The target was an HNH nuclease domain-containing protein from Eubacteriales.

Target sequence: MEAEFNYDLEGSTSTILETERIVKIRKPNKKIGDNLKLLYGYRCQICGQLIGEEFGSHIVEAHHIDYFVSSLNNDASNQLIVCPNHHSIIHDTNPVFDRRRLLYIYKNGLEQKLILNQHLYKARR

Starting nanobody, numbered sequentially along the chain: QVQLVETGGGLVQAGGSLRLSCAASGNISGIVILGWYRQAPGKQRELVAAIFLLGNTKYADSVQGRFTISRDNAKNAVYLQMNSLTPEDTAVYFCNAQKVTLEDLLDNDDYWGQGTQVTVSS

Backbone model:
Amino acid sequence: MEAEFNYDLEGSTSTILETERIVKIRKPNKKIGDNLKLLYGYRCQICGQLIGEEFGSHIVEAHHIDYFVSSLNNDASNQLIVCPNHHSIIHDTNPVFDRRRLLYIYKNGLEQKLILNQHLYKARR
Amino acid sequence: QVQLVETGGGLVQAGGSLRLSCAASGNISGIVILGWYRQAPGKQRELVAAIFLLGNTKYADSVQGRFTISRDNAKNAVYLQMNSLTPEDTAVYFCNAQKVTLEDLLDNDDYWGQGTQVTVSS
Repeated sequence: MEAEFNYDLEGSTSTILETERIVKIRKPNKKIGDNLKLLYGYRCQICGQLIGEEFGSHIVEAHHIDYFVSSLNNDASNQLIVCPNHHSIIHDTNPVFDRRRLLYIYKNGLEQKLILNQHLYKARR
Repeated sequence: QVQLVETGGGLVQAGGSLRLSCAASGNISGIVILGWYRQAPGKQRELVAAIFLLGNTKYADSVQGRFTISRDNAKNAVYLQMNSLTPEDTAVYFCNAQKVTLEDLLDNDDYWGQGTQVTVSS
């Protein structure tokens, strides 16, 4: 497993389910992820920072918002561009992404909005 | 389709300045990068400067500090201010737009202008 950039796509041991509820673990579509990085100028959607530019490096990654999805309509709608720091925070704390408000809700009650969003739409409910 | 039209090229003495302009028109939704490339005779086309939708910029090492890229979102235009020009800057300069499909993010296409000649005399 690629620990540096992919470690947070591994869920805990909690669940691969029955045939009617088969959860396909999807790696983000590489083409969509790459285009999202361009859309956000290699900035993190959570903090807005552009890290690594002075070194000629772009270190953001495409993050799969809902790891255990029973159905998908649009793969871009399930991806965010995040820096390694926020990627690790999401992995370690497993917050809930609120699709109605487009923000993360952490277990300690903190809420964190996306600083940047040009591709996600709020759910009606 | 995106249409890109460059203006502002010409002949200038070493040490002088020029400002290139590029106007984008057509189906411009989804342009994520606007930029300038150049090609001197016998050389490969190279990036000069780029500006992302969100405002961050990139420059070739050879032009850093001398050239400034900017954009006017209201006019859908990108500009390249070129100062302290040297004969090594002589090339055809091309405007470029990279566009993604905002609906699904599956496609990324490049669009190019016809180019404008910049000649720096020694």

All structures were computed, and effects on binding were inferred from those models rather than measured.

Candidate 1, p.Leu53Arg/p.Asp107Ser, was predicted to leave the complex about as stable as with the starting nanobody, which remained the template. In CDR2, Arg53 only grazed target Leu39 and Gln118, as leucine had. In CDR3, Ser107 kept a hydrogen bond to target Asn35 through its backbone, a bond that did not require the aspartate side chain.

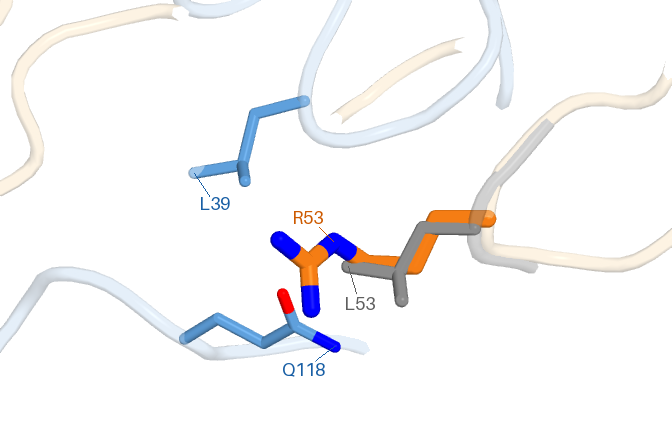
The p.Leu53Arg replacement beside target Leu39 and Gln118, with the old side chain gray, the new one orange and target residues blue. In every panel, a dashed line is a polar contact in that particular model; the text counts only contacts that most of the models share.

Candidate 2 carried p.Asp104Asn/p.Leu106Tyr/p.Asn108Ser in CDR3, and predicted stability hardly moved. Tyr106 lay against target Asn29 and Lys31 as well as Ile32, and its backbone hydrogen bond switched from Lys31 to Asn35. Ser108 gave up a hydrogen bond to target Asn35, binder Leu105 traded packing on Asn35 for His119, and position 104 stayed peripheral. Gains and losses may have cancelled.

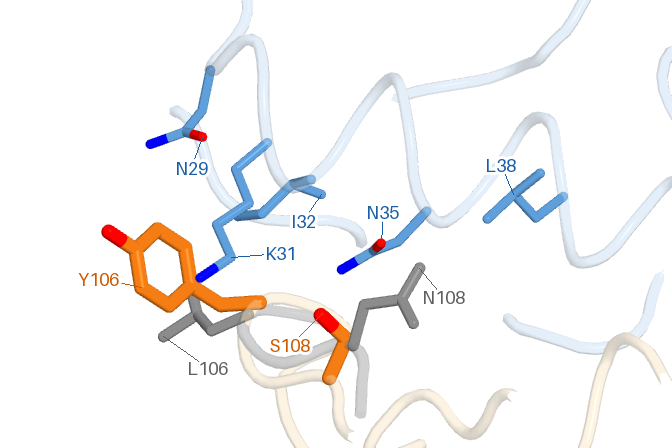
Replacements p.Leu106Tyr/p.Asn108Ser near target Asn29, Lys31, Ile32 and Asn35.

Candidate 3, p.Val100Tyr/p.Leu106Asp, was predicted to destabilize the complex greatly. In the template, these CDR3 residues rested on a target helix, Val100 against Asn35 and Leu106 against Ile32. The candidate could not be placed reliably, so crowding by tyrosine and a carboxylate beside a nonpolar side chain were only possible explanations.

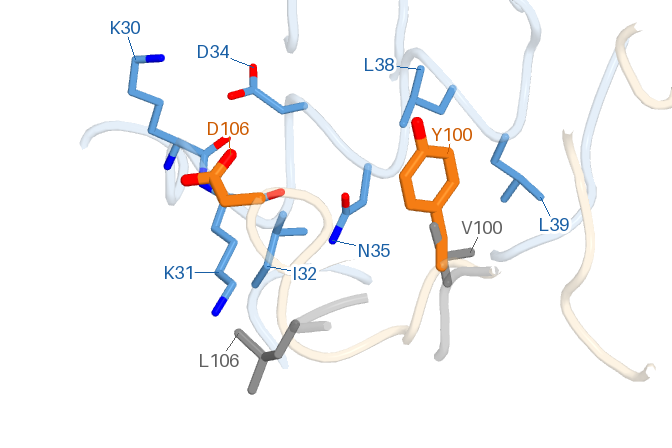
Replacements p.Val100Tyr/p.Leu106Asp overlaid on the template pose, with target Lys31, Ile32 and Asn35.

For candidate 4, p.Leu102Arg/p.Leu105Ile/p.Leu106Ile, the prediction was severe destabilization. The CDR3 leucines had together covered target Ile32, Asn35, Leu36, Leu39 and Ala76. No dependable binding arrangement emerged. A charge near target Leu39, or branching close to the loop's backbone, might have spoiled the fit to this mostly hydrophobic patch.

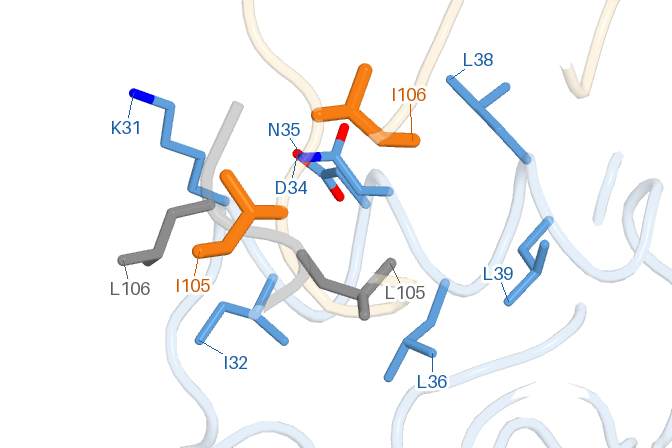
Replacements p.Leu105Ile/p.Leu106Ile on the template pose, near target Ile32, Asn35, Leu36 and Leu39.

Candidate 5 introduced p.Val32Leu/p.Val100Asn and was predicted to be strongly destabilizing. Binder Val32, in CDR1, had sat against target Leu38 and Leu39, and Val100 against target Asn35. The new model was too uncertain to supply contacts, though a preference for compact nonpolar residues along this helix would fit the result.

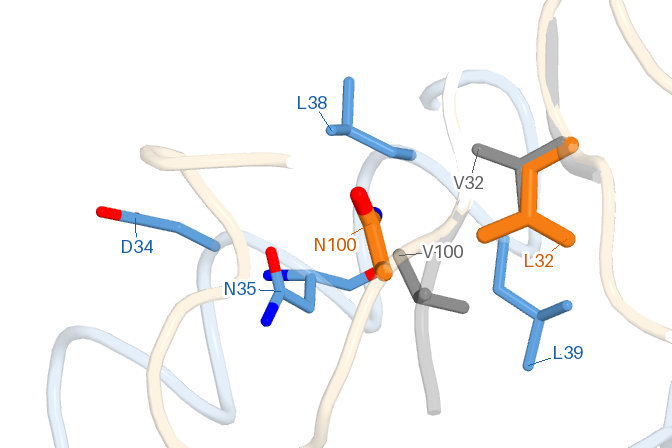
Replacements p.Val32Leu/p.Val100Asn on the template pose, with target Asn35, Leu38 and Leu39.

Candidate 6, p.Leu53Arg/p.Leu54Val/p.Gln98Ile, was predicted to stabilize the complex and became the template. Arg53, long and rich in hydrogen-bond donors, now lay against target Gln118 and bonded to it. The smaller Val54 kept target Tyr40 but released Leu116, and binder Asn56 lost contact with target Leu50. In CDR3, Ile98 only brushed target Leu38, like the glutamine before it. Since Arg53 had made no such bond in candidate 1, the neighboring valine may have helped position it, but no single replacement could be credited.

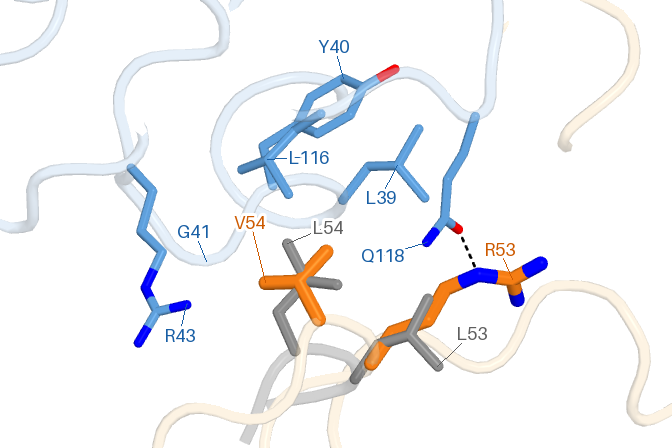
Replacements p.Leu53Arg/p.Leu54Val among target Tyr40, Leu116 and Gln118.

With p.Ile33Ser/p.Ile98Leu/p.Leu105Phe, candidate 7 roughly matched the new template in predicted stability and was not kept. Phe105 retained leucine's contacts and also reached target Leu39 and His119. In a shifted pose, Leu98 settled against target Leu38, while Ser33 in CDR1 lost its faint contact there. The broader packing brought no net benefit in this combination.

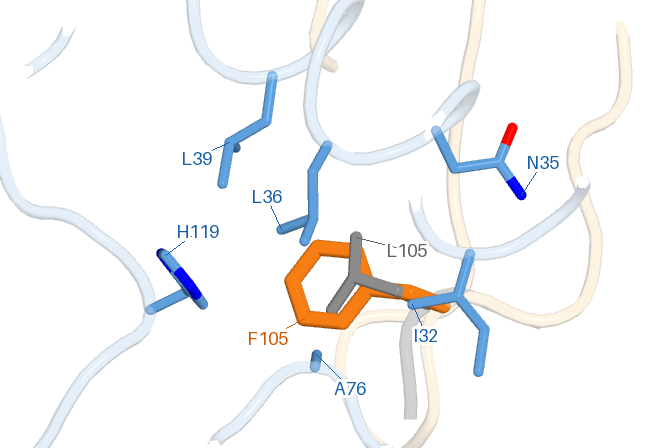
Replacement p.Leu105Phe with target Ile32, Asn35, Leu36, Leu39, Ala76 and His119.

Candidate 8 combined p.Asn56His/p.Leu105Glu/p.Leu106Arg, and a large destabilization was predicted. In CDR2, Asn56 had hydrogen-bonded to the backbone of target Gly41, while the two binder leucines had covered the patch around target Ile32. No trustworthy pose was found. Burying charged groups on that patch would probably be costly, and histidine might not have reproduced the asparagine bond.

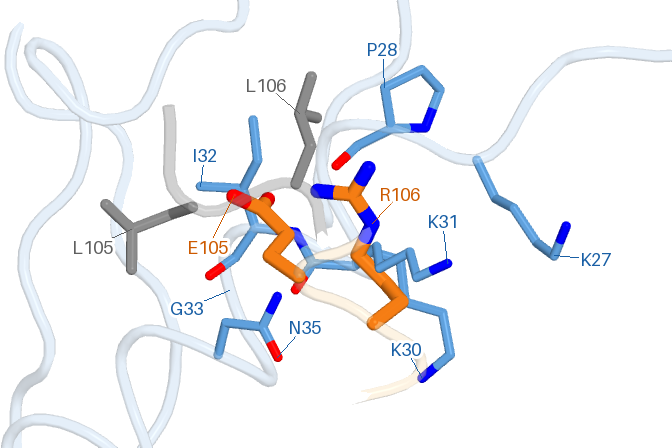
Replacements p.Leu105Glu/p.Leu106Arg on the template pose, beside target Lys31, Ile32 and Asn35.

Candidate 9, p.Val100Ser/p.Leu105Met, was predicted to destabilize the complex sharply. Ser100 lost valine's hold on target Asn35, and Met105 exchanged target Ile32 for Leu39. As the binder moved, its Val32 left target Leu38 and its Asp107 lost the backbone bond to target Asn35. Every candidate replacing Val100 had fared badly, suggesting that valine helped seat CDR3, although it was never changed alone.

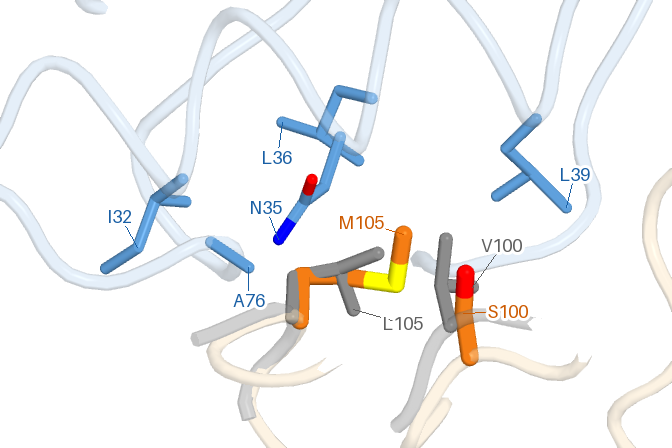
Replacements p.Val100Ser/p.Leu105Met near target Ile32, Asn35, Leu36 and Leu39.

Candidate 10 carried p.Ile33Val/p.Leu105Phe, was predicted to stabilize the complex, and took over as the template. The pose shifted, and Phe105 left target Ile32 but gained Leu39 and His119, keeping Asn35, Leu36 and Ala76. Its broad ring plausibly filled this patch better than leucine. Val33 preserved a light touch on target Leu38. Candidate 7 had also contained Phe105, so any benefit seemed to depend on the residues at binder positions 33 and 98.

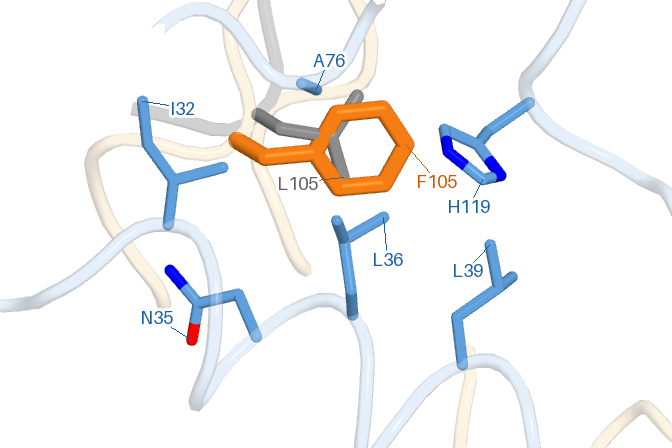
Replacement p.Leu105Phe, with the earlier binder laid onto the new pose, among target Ile32, Leu36, Leu39, Ala76 and His119.

In candidate 11, p.Arg53Glu/p.Asp107Asn was predicted to destabilize the complex. Glu53 lost arginine's hydrogen bond and packing with target Gln118, merely skimming it in an altered pose. Asn107 kept the backbone bond to target Asn35, which made the shorter, oppositely charged residue at 53 the likelier cause.

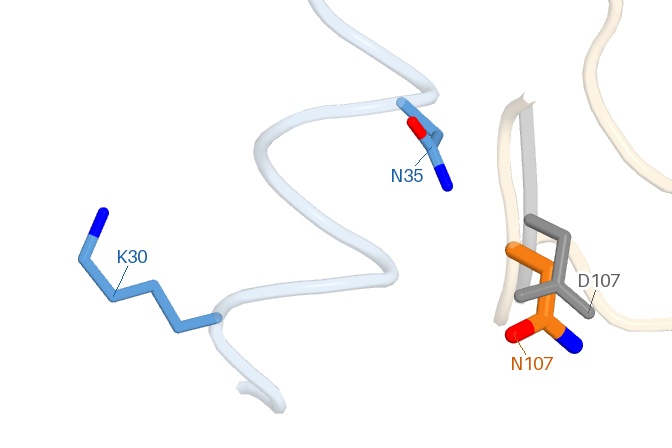
Replacement p.Asp107Asn beside target Lys30 and Asn35.

Candidate 12, p.Asn56Val/p.Asp109Gly, brought a large predicted destabilization. Val56 still leaned on target Arg43 but had no amide to bond with the backbone of target Gly41. The pose changed, and a bond gained between binder Lys58 and target His58 evidently did not compensate. Position 109 had no consistent contact before or after, though glycine could have loosened CDR3.

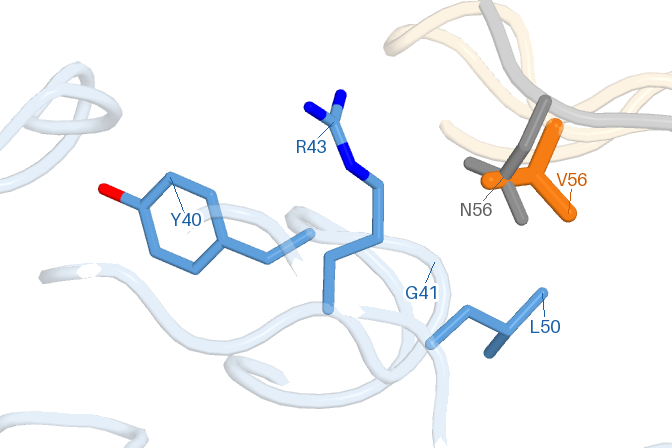
Replacement p.Asn56Val with target Tyr40, Gly41, Arg43 and Leu50.

Candidate 13 introduced p.Val33Phe/p.Asp107Trp, with essentially no predicted change in stability, so the template stood. In a shifted pose, Trp107 spread over target Arg26, Lys27 and Pro28 and kept its backbone bond to Asn35, while Phe33 lost the slight contact with target Leu38. That bond had now survived with serine, asparagine and tryptophan at binder position 107.

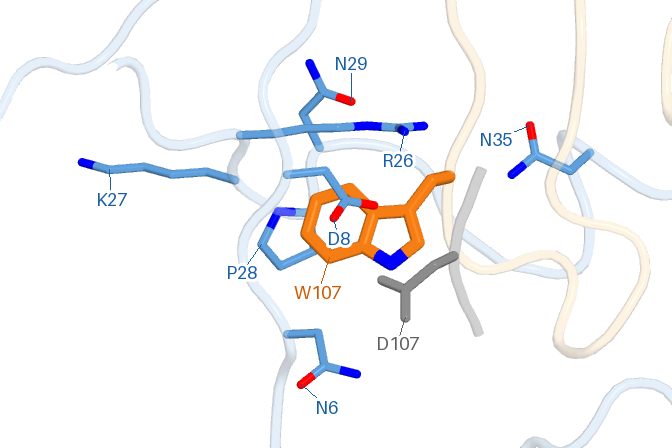
Replacement p.Asp107Trp near target Arg26, Lys27, Pro28 and Asn35.

The CDR2 pair in candidate 14, p.Phe52Trp/p.Val54Thr, was predicted to destabilize the complex greatly. Trp52 still met target Gly41 and Tyr42, and Thr54 still met target Tyr40. However, the binder moved, and a hydrogen bond that the template's Val54 backbone made to target Arg43 was absent. A bulkier ring or an added hydroxyl may have unseated the loop, but the contacts explained little of so large a loss.

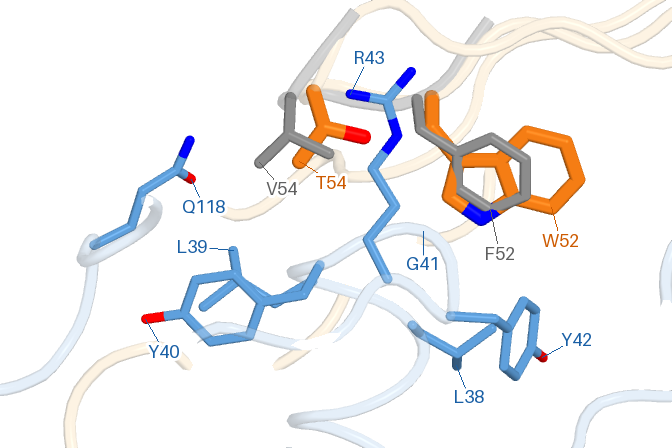
Replacements p.Phe52Trp/p.Val54Thr along target Tyr40, Gly41, Tyr42 and Arg43.

For candidate 15, p.Asn56Met/p.Ile98Leu/p.Leu106Val, strong destabilization was predicted. Met56 lay against target Gly41, Arg43 and Leu50, Leu98 pressed on target Leu38, and Val106 kept target Ile32. Yet the pose changed, and the hydrogen bonds from binder positions 56 and 54 to target Gly41 and Arg43 both disappeared. Together with candidate 12, this suggested that nonpolar packing could not substitute for the asparagine bond.

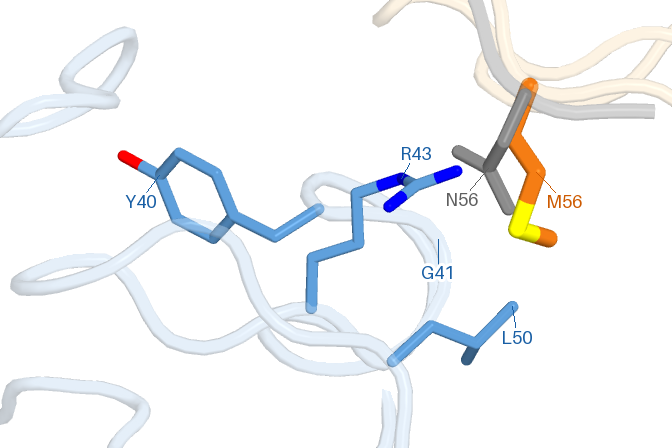
Replacement p.Asn56Met beside target Tyr40, Gly41, Arg43 and Leu50.

Candidate 16, p.Phe52Ile/p.Asn96Ala, was predicted to destabilize the complex severely. Phe52 had covered target Gly41 and Tyr42, whereas Asn96, at the base of CDR3, had made no lasting contact. The candidate's placement was unresolved. A flat ring may have suited the exposed glycine backbone better than branched isoleucine, but a structural role for Asn96 could not be excluded.

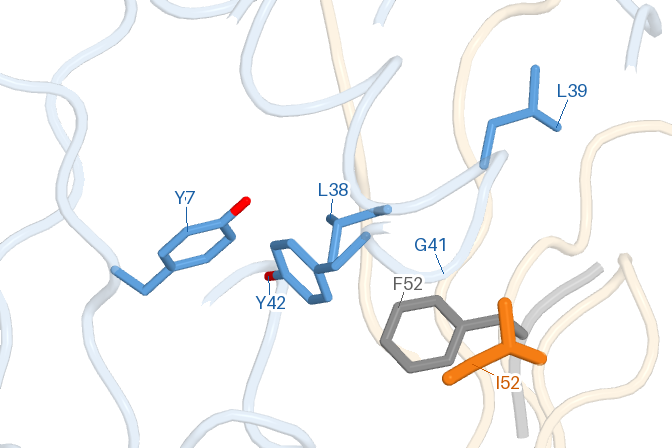
Replacement p.Phe52Ile near target Leu39, Gly41 and Tyr42.

Candidate 17 carried p.Phe105Met/p.Asp110Ile and was predicted to be destabilizing. Met105 regained target Ile32 but lost Leu39 and His119, and in the shifted pose binder Val54 lost its backbone bond to target Arg43. Position 110 of CDR3 had no stable contact in either form, so loss of the rigid aromatic ring was the more direct explanation.

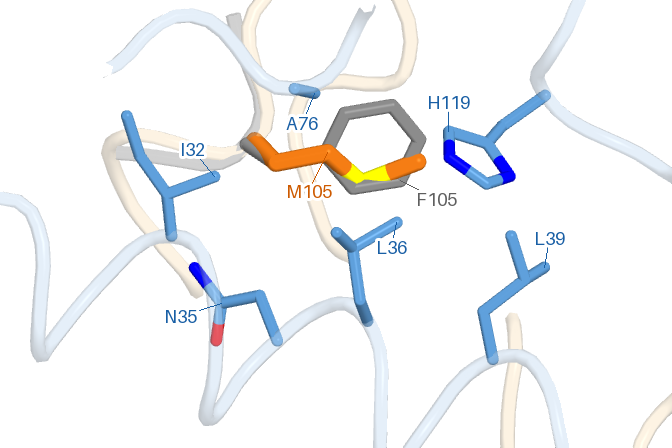
Replacement p.Phe105Met among target Ile32, Leu36, Leu39, Ala76 and His119.

Candidate 10 was the best design overall. It carried p.Ile33Val/p.Leu53Arg/p.Leu54Val/p.Gln98Ile/p.Leu105Phe and was predicted to form a far more stable complex than the starting nanobody, with a confidently modelled interface.

Final sequence: QVQLVETGGGLVQAGGSLRLSCAASGNISGIVVLGWYRQAPGKQRELVAAIFRVGNTKYADSVQGRFTISRDNAKNAVYLQMNSLTPEDTAVYFCNAIKVTLEDFLDNDDYWGQGTQVTVSS

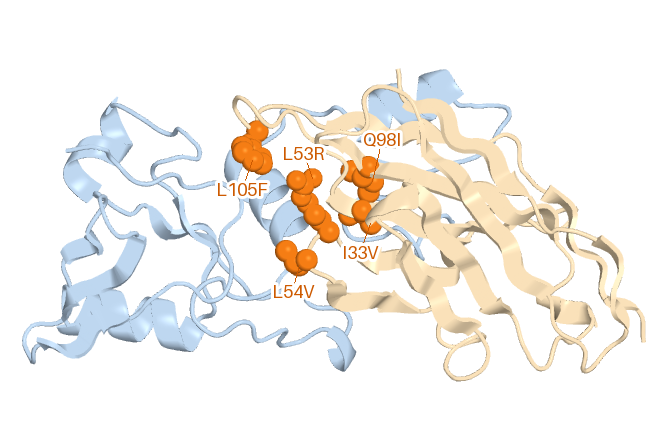
The whole final complex, with the target pale blue, the binder pale orange and side chains that differ from the start as orange spheres.

Overall, the predictions favored a binder that covered the target's helical face from Ile32 to Leu39 with nonpolar side chains: compact valines at binder positions 32 and 100, leucine at 106, and phenylalanine at 105, reaching across to target Ala76 and His119. Target Asn35 was the polar anchor, bonded by the backbones of binder residues 105 and 107 and by Asn108. Against target Tyr40 to Arg43, they favored a closely fitted CDR2, with a phenyl ring at 52, a small hydrophobic residue at 54 and the asparagine amide at 56, while binder Arg53 extended to target Gln118.

The predictions disfavored candidates that put charges in place of the CDR3 leucines, polar or bulky residues at 100, glutamate at 53, or other side chains in place of Phe52 or Asn56. Extra packing at the rim, as with Tyr106 or Trp107, brought no evident gain. Because replacements always came in groups, each of these positional preferences remained an inference.